The binder covered an acidic loop and the adjoining helical face of an acyl carrier protein from Pseudomonadota, a surface where exposed hydrophobic side chains lay among charged ones. The binder was an antibody Fv.

Target: MSDTPIRDTVLRALGEAVPDADVGHLDPDRRLRDQLDYFDSIDFLNFVEGLHKAFNLDIPERDYPQLATLAGCIDYLQTRLAAR

Starting Fv: VH: EVQLQESGPSLVKPSQTLSLTCSVTGDPDTSDAWSWIRKFPGNKLEYMGYIIDDDFTYYHPSLKSRISITRDTSKNQHYLQLSSVTTEDTATYYCANGRETYWGEGTLVTVSA VL: DIVLTQSPATLSVTPGDSVSLSCRASQSIGTALHWYQQKSHESPRLLIKYATVSNSGIPSRFSGSGSGTDFTLSINSVETEDFGMYFCQQTYEFPITFGGGTKLEIK

Backbone model:
Amino acid sequence: MSDTPIRDTVLRALGEAVPDADVGHLDPDRRLRDQLDYFDSIDFLNFVEGLHKAFNLDIPERDYPQLATLAGCIDYLQTRLAAR
Amino acid sequence: EVQLQESGPSLVKPSQTLSLTCSVTGDPDTSDAWSWIRKFPGNKLEYMGYIIDDDFTYYHPSLKSRISITRDTSKNQHYLQLSSVTTEDTATYYCANGRETYWGEGTLVTVSA
Amino acid sequence: DIVLTQSPATLSVTPGDSVSLSCRASQSIGTALHWYQQKSHESPRLLIKYATVSNSGIPSRFSGSGSGTDFTLSINSVETEDFGMYFCQQTYEFPITFGGGTKLEIK
């Protein structure tokens, strides 16, 4: 399967955590908080909970650094979903 | 208008568990996220933890071994438990919504023998 | 942990004066800095979010500025109801931390 369903779900969760964010023009290799106005650690927690709900997947705090970029999120989720 | 109110004992003995309740009224469909903050003597504020929905939590690293934040959505309440308290846990305890735009009135808890 | 240092610790003023309260972060936090007011016997009240954005219902005499490490809360023409404690808070990274506060008091 392509990355598109995972990517679209990640972008939806991100848009829900930061309602005013322009998620359509993200550089996948830059840090999310460097590209989004007003994306703080609370917004990040809301984003992770959104991913938890969308994928029915526990994301432990030690893995949070892997979620710093859009590409990182997609890669992380692909790996976690394949392992189950 | 969202209103939050803390309740629980004002005096707790060392080594016991501090248990507080936050009751929420007037929720205008804001987030399902809630936090606990405490203010020590001398005006030092500490962000203790955060809960989203029923079971997604974040705790301050220094409190992880002793803290539990839980929620009962049927009662519009969320709860703080802090185990093994010492006199250093004496503080005013506040509950707040997830972005801290609404705070409870606070409740002073004294830990004393 | 990111340390927020507020200065001065106490600021004594006469109603009508204009004042500035400082918050300095131990590392860059972008604009993830928020200001709260706490009057005697009241709960904290969010004044300014993300360094410069006024919260709903906050009087226009309150404004915020700064980014990175140096932040300022300005109160233009202090009113008697403004006396109390002012705290800054960063949400850039965990743990979320607060400054030590500035007490605004009547001269």

All structures and outcomes here were computed, and none was checked by experiment. Numbering runs sequentially along each chain. Binder residues are marked heavy or light, and unmarked residues belong to the target. Each candidate was built on and compared with the best design so far, the incumbent.

The first candidate combined light A32L and light T91S. In CDR-L1, light A32 grazed D40; in CDR-L3, light T91 hydrogen-bonded to D40 and S41. The predicted outcome was a gain, and both edits stayed. The serine kept those bonds and the leucine packed against Y38 and D40, although light Y50 lost its hydrogen bonds to both. Fuller coverage of the loop may have compensated.

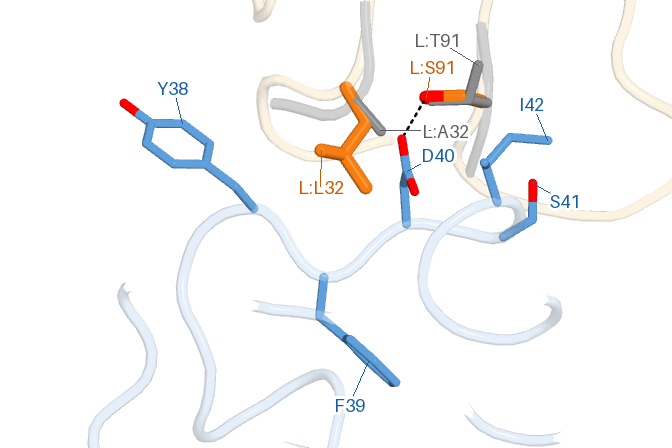
Light T91S and A32L beside target Y38 through I42, with old side chains gray, new ones orange and target residues blue. Throughout, dashed lines are the polar contacts of just the one model drawn; the discussion ignores those that don't recur across predictions.

Next came heavy W34V, heavy R99K and light V53Q. Only heavy R99, in CDR-H3, had steady contacts, bridging to D40 and D43 and touching I42. Together they produced tighter predicted binding and were carried forward. The lysine retained the D43 salt bridge, the valine stayed uninvolved, and the glutamine hydrogen-bonded to Y38. That bond may have helped, but no edit was tested alone.

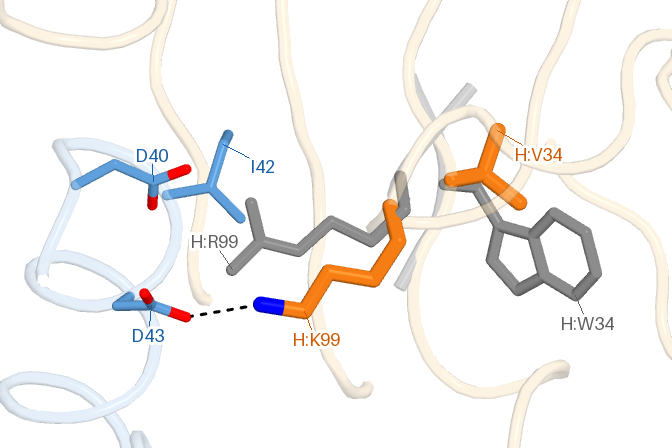
Heavy R99K and W34V with target D40, I42 and D43.

Heavy Y50F was paired with light Q53K. Heavy Y50, in CDR-H2, rested on I42 and L45 and hydrogen-bonded to N46, while light Q53 bonded to Y38. The computed verdict was unfavorable. The phenylalanine kept only L45, and the lysine merely leaned on Y38. Losing either hydrogen bond could have been responsible.

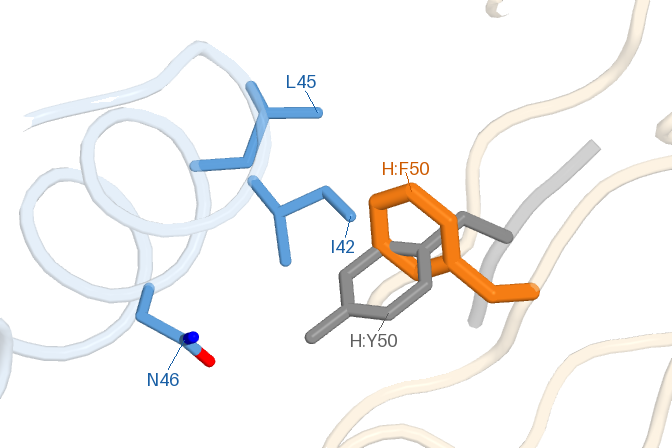
Heavy Y50F with target I42, L45 and N46.

Light T31K altered a CDR-L1 residue that scarcely reached Y38. With it, the Fv ended up a stronger predicted binder and became the incumbent. The lysine packed on Y38, probably because its long hydrocarbon stem could reach the ring. Its charge may also have suited the acidic loop.

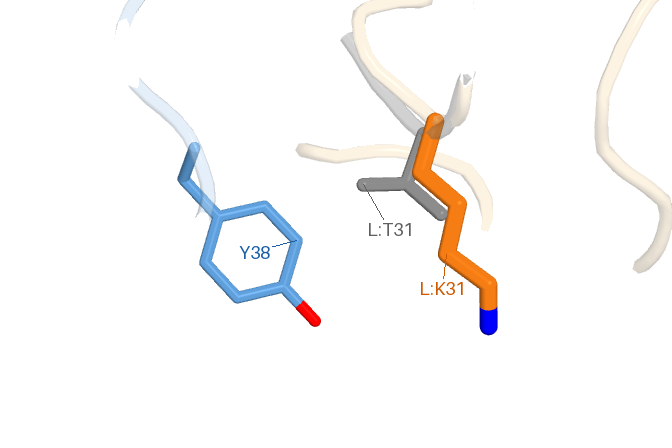
Light T31K with target Y38.

Light Y92R replaced a CDR-L3 tyrosine that lay against R33 and bonded to it through the backbone. This variant was predicted to be far less able to bind. The Fv adopted another pose, with the arginine paired to D58. A positive charge facing R33 plausibly destabilized the original arrangement.

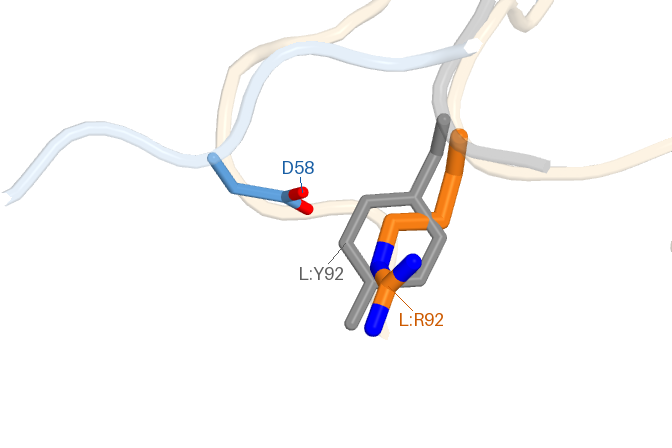
Light Y92R with target D58, the old binder overlaid on the new pose.

Another candidate joined heavy F56N, light L32Y and light E93T. Heavy F56 covered L45, V48 and E49, light L32 lay on Y38 and D40, and light E93 brushed S41. Predicted binding deteriorated sharply. The asparagine hydrogen-bonded to E49 but abandoned L45 and V48, the tyrosine shifted toward R33 and F39, and the threonine changed little. New hydrogen bonds apparently could not repay the lost hydrophobic cover.

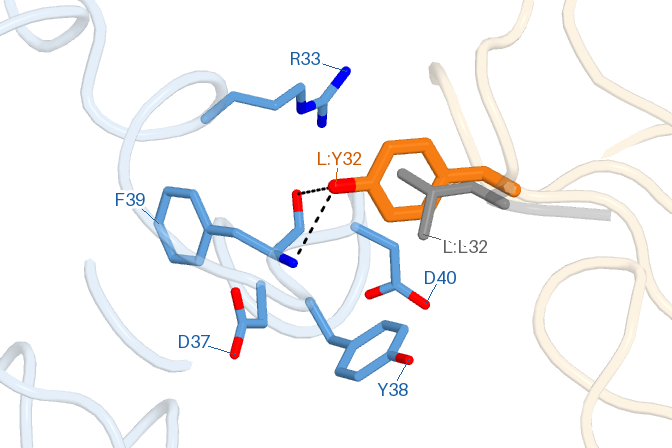
Light L32Y with target R33 and D37 through D40.

Heavy I52T changed a CDR-H2 residue packed against N46 and E49. Relative to the incumbent, the modelled outcome was a loss. The threonine hydrogen-bonded to E49, but heavy D53 lost its salt bridge to K53 and heavy D54 approached the like-charged E49. The smaller, polar residue seemed to unsettle its neighbors.

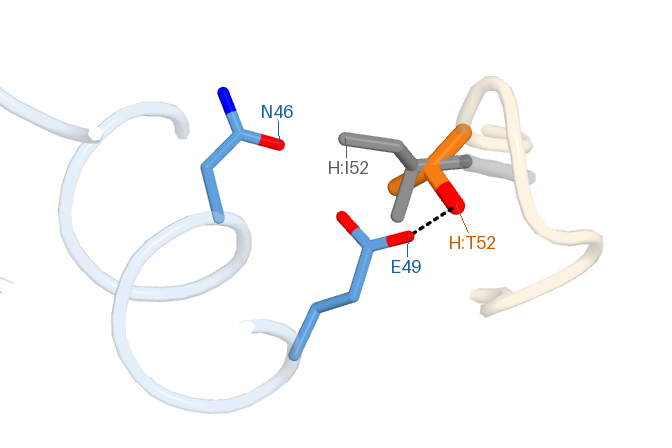
Heavy I52T with target N46 and E49.

Heavy Y50F returned alongside light Y92W, replacing the tyrosines that met I42, L45 and N46 on one side and R33 on the other. The pair produced much weaker predicted binding. The tryptophan preserved the R33 contacts, while the phenylalanine again gave up I42 and N46. That recurring loss suggested a role for the heavy Y50 hydroxyl, though the tryptophan's bulk may also have hurt.

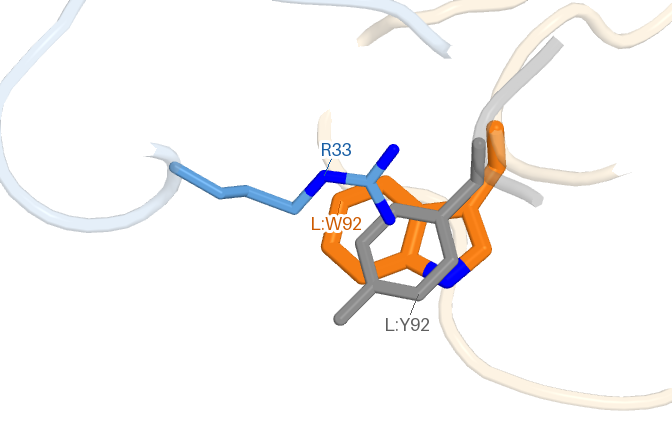
Light Y92W with target R33.

Heavy F56W and light L32F enlarged the residues over L45, V48 and E49 and over Y38 and D40, respectively. The computed verdict was strongly unfavorable. The tryptophan left L45 and reached H52, while the phenylalanine added R33 and F39. Wider contact was no remedy, perhaps because L45 lost some of its cover.

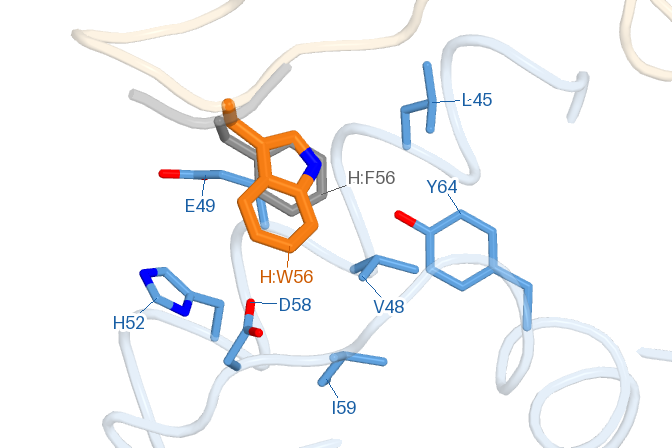
Heavy F56W with target L45, V48, E49, H52, D58, I59 and Y64.

Heavy I52T was then combined with light S91Q and light Y92Q. The original residues touched, in order, N46 and E49, D40 and S41, and R33. The Fv ended up a far weaker predicted binder. The threonine again bonded to E49, and both glutamines made backbone-mediated bonds to R33 and S41. However, the light-chain hydrogen bond to D40 and the packing on R33 vanished, probably compounding the threonine's cost.

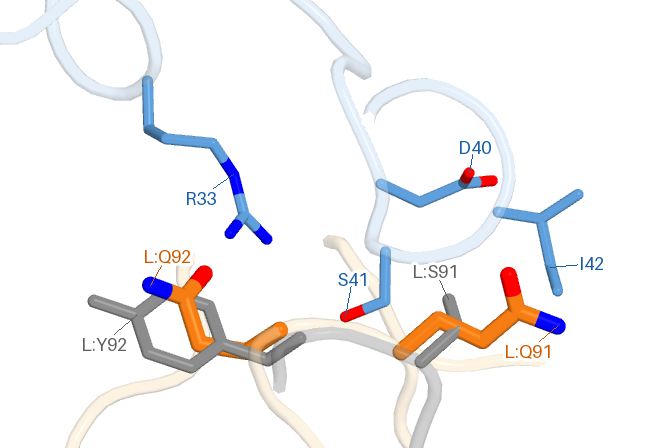
Light S91Q and Y92Q with target R33, D40, S41 and I42.

Light Y50L and light F94E removed a CDR-L2 ring lying on Y38 and a CDR-L3 ring lying on S41 and L45. The variant was expected to be much less able to bind. No reliable pose emerged, so its contacts could not be read. A carboxylate beside hydrophobic L45 on an acidic target was a plausible liability.

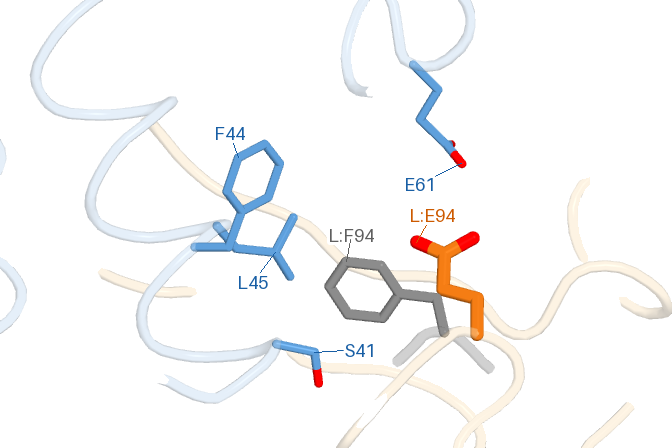
Light F94E overlaid on the earlier design's pose, with target S41, F44, L45 and E61.

Heavy I52V, light E93L and light I96V followed. Heavy I52 met N46 and E49, light E93 skimmed S41, and light I96 packed on I42. Computed binding fell steeply. The heavy-chain valine kept only E49, the leucine remained peripheral, and the light-chain valine no longer held I42. Shortening the two isoleucines probably loosened the fit.

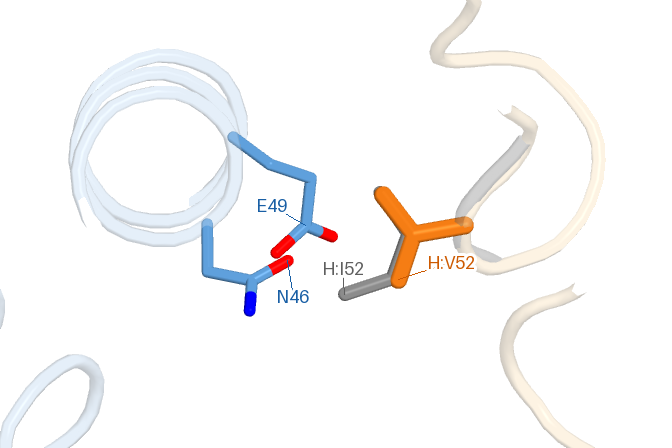
Heavy I52V with target N46 and E49.

Light I96F, on its own, enlarged the CDR-L3 residue resting on I42. The predicted result was a large loss. The ring touched both S41 and I42, but light S91 lost a hydrogen bond to S41. The added bulk seemed to disturb a closely fitted site.

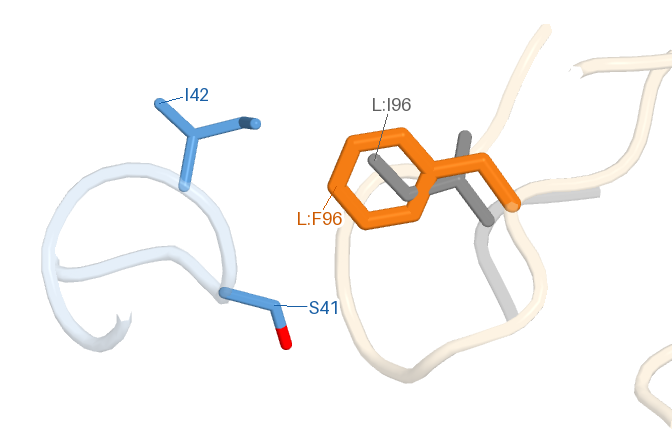
Light I96F with target S41 and I42.

Light Y50F and light Y92Q changed the tyrosines on Y38 and R33. They produced far weaker modelled binding. The Fv moved, putting the phenylalanine on T79 and R80 and the glutamine just within reach of P60. One or both tyrosines presumably helped fix the original pose.

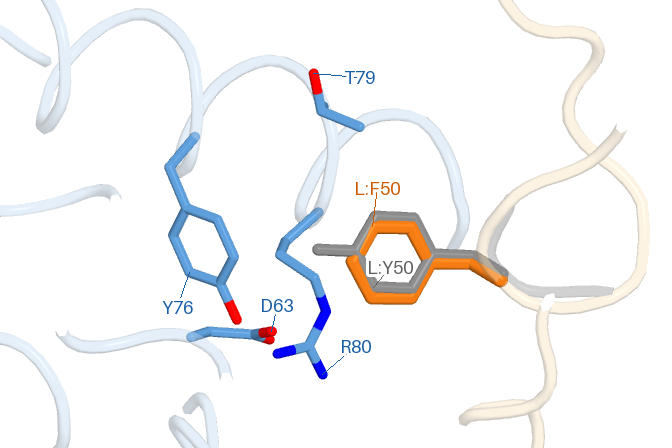
Light Y50F with target D63, Y76, T79 and R80, the old binder overlaid on the new pose.

Heavy P28V was paired with light F94L. The CDR-H1 proline had no steady contact, whereas light F94 lay on S41 and L45. The computed verdict was favorable, and both edits entered the incumbent. The leucine kept the same partners, the valine made no steady contact, and heavy I52 slipped off N46. These contacts did not explain the gain.

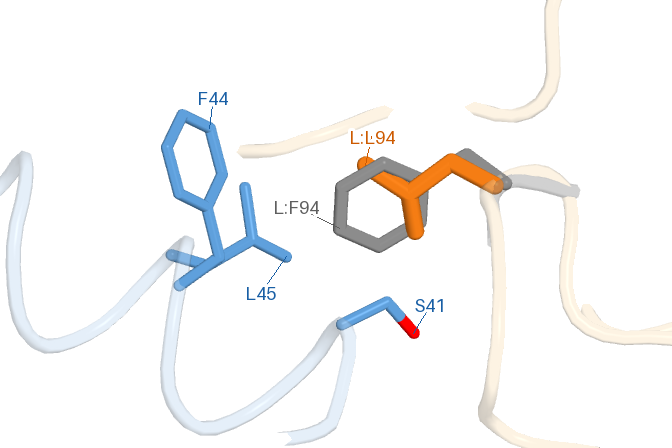
Light F94L with target S41, F44 and L45.

Heavy Y58W altered a CDR-H2 ring packed on L45 and E61. The Fv was predicted to bind about as well as the incumbent, which stood. The tryptophan stayed on L45 and hydrogen-bonded to E61, suggesting that either ring could serve here.

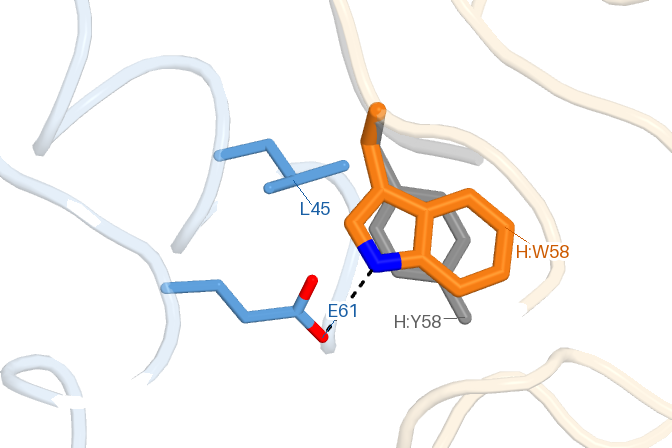
Heavy Y58W with target L45 and E61.

Light Y92R reappeared with the reversion light L94F, at positions touching R33 and the S41 and L45 patch, respectively. The variant was modelled as far less able to bind. The pose changed, with the arginine again on D58 and the phenylalanine on E61 and R62. Since phenylalanine had fitted earlier incumbents, the arginine was the likelier cause.

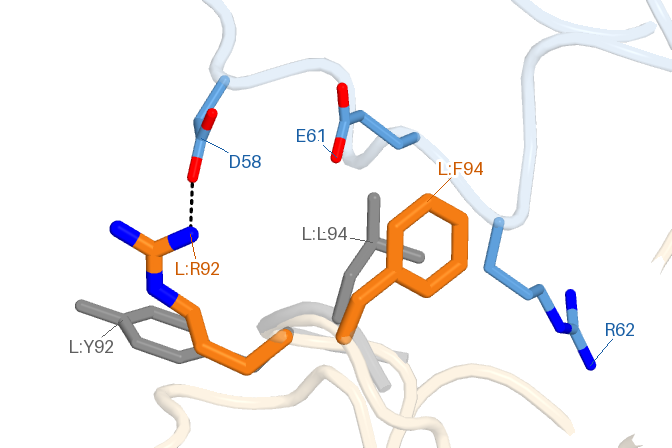
Light L94F and Y92R with target D58, E61 and R62, the old binder overlaid on the new pose.

Heavy A33N and heavy T101E changed CDR-H1 and CDR-H3 residues without steady target contacts. Predicted binding held roughly steady, and neither was kept. The asparagine just reached N46, the glutamate stayed uninvolved, and heavy I52 picked up L45 and N46. Both edits were probably too peripheral to matter much.

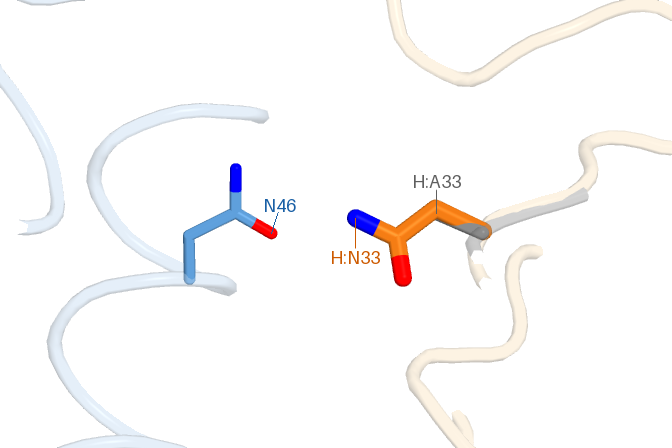
Heavy A33N with target N46.

The best design overall carried heavy P28V, W34V and R99K and light T31K, A32L, V53Q, T91S and F94L. Its predicted binding was far better than the start's, with a confidently modelled interface.

Final Fv: VH: EVQLQESGPSLVKPSQTLSLTCSVTGDVDTSDAVSWIRKFPGNKLEYMGYIIDDDFTYYHPSLKSRISITRDTSKNQHYLQLSSVTTEDTATYYCANGKETYWGEGTLVTVSA VL: DIVLTQSPATLSVTPGDSVSLSCRASQSIGKLLHWYQQKSHESPRLLIKYATQSNSGIPSRFSGSGSGTDFTLSINSVETEDFGMYFCQQSYELPITFGGGTKLEIK

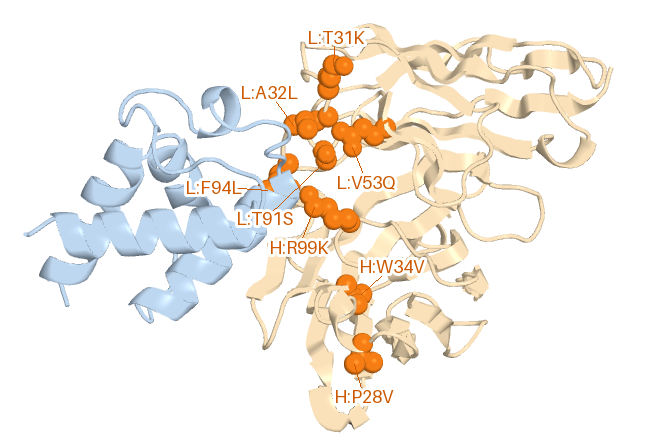
The final complex, target pale blue and binder pale orange, with side chains changed from the start as orange spheres.

On the target's loop, the predictions favored long side chains against Y38 (light K31 and L32, beside light Y50), a small hydroxyl residue at light 91 bonding to D40 and S41, and tyrosine at light 92 against R33. A positive residue at heavy 99 met D40 and D43, both of which the lysine bridged in the final model.

On the helical face, they favored close hydrophobic cover of I42, L45 and V48 from light I96 and L94, heavy F56 and an aromatic at heavy 58. Heavy Y50 added a hydrogen bond to N46, heavy I52 packed on E49, and heavy D53 and K64 paired with K53 and E61 at the rim.

The clearest things to avoid were arginine at light 92, a ring at light 96 and threonine at heavy 52. More tentatively, because the edits came in groups, the predictions disfavored aromatics at light 32, a charge at light 94, and replacing heavy F56 or the tyrosine at position 50 of either chain.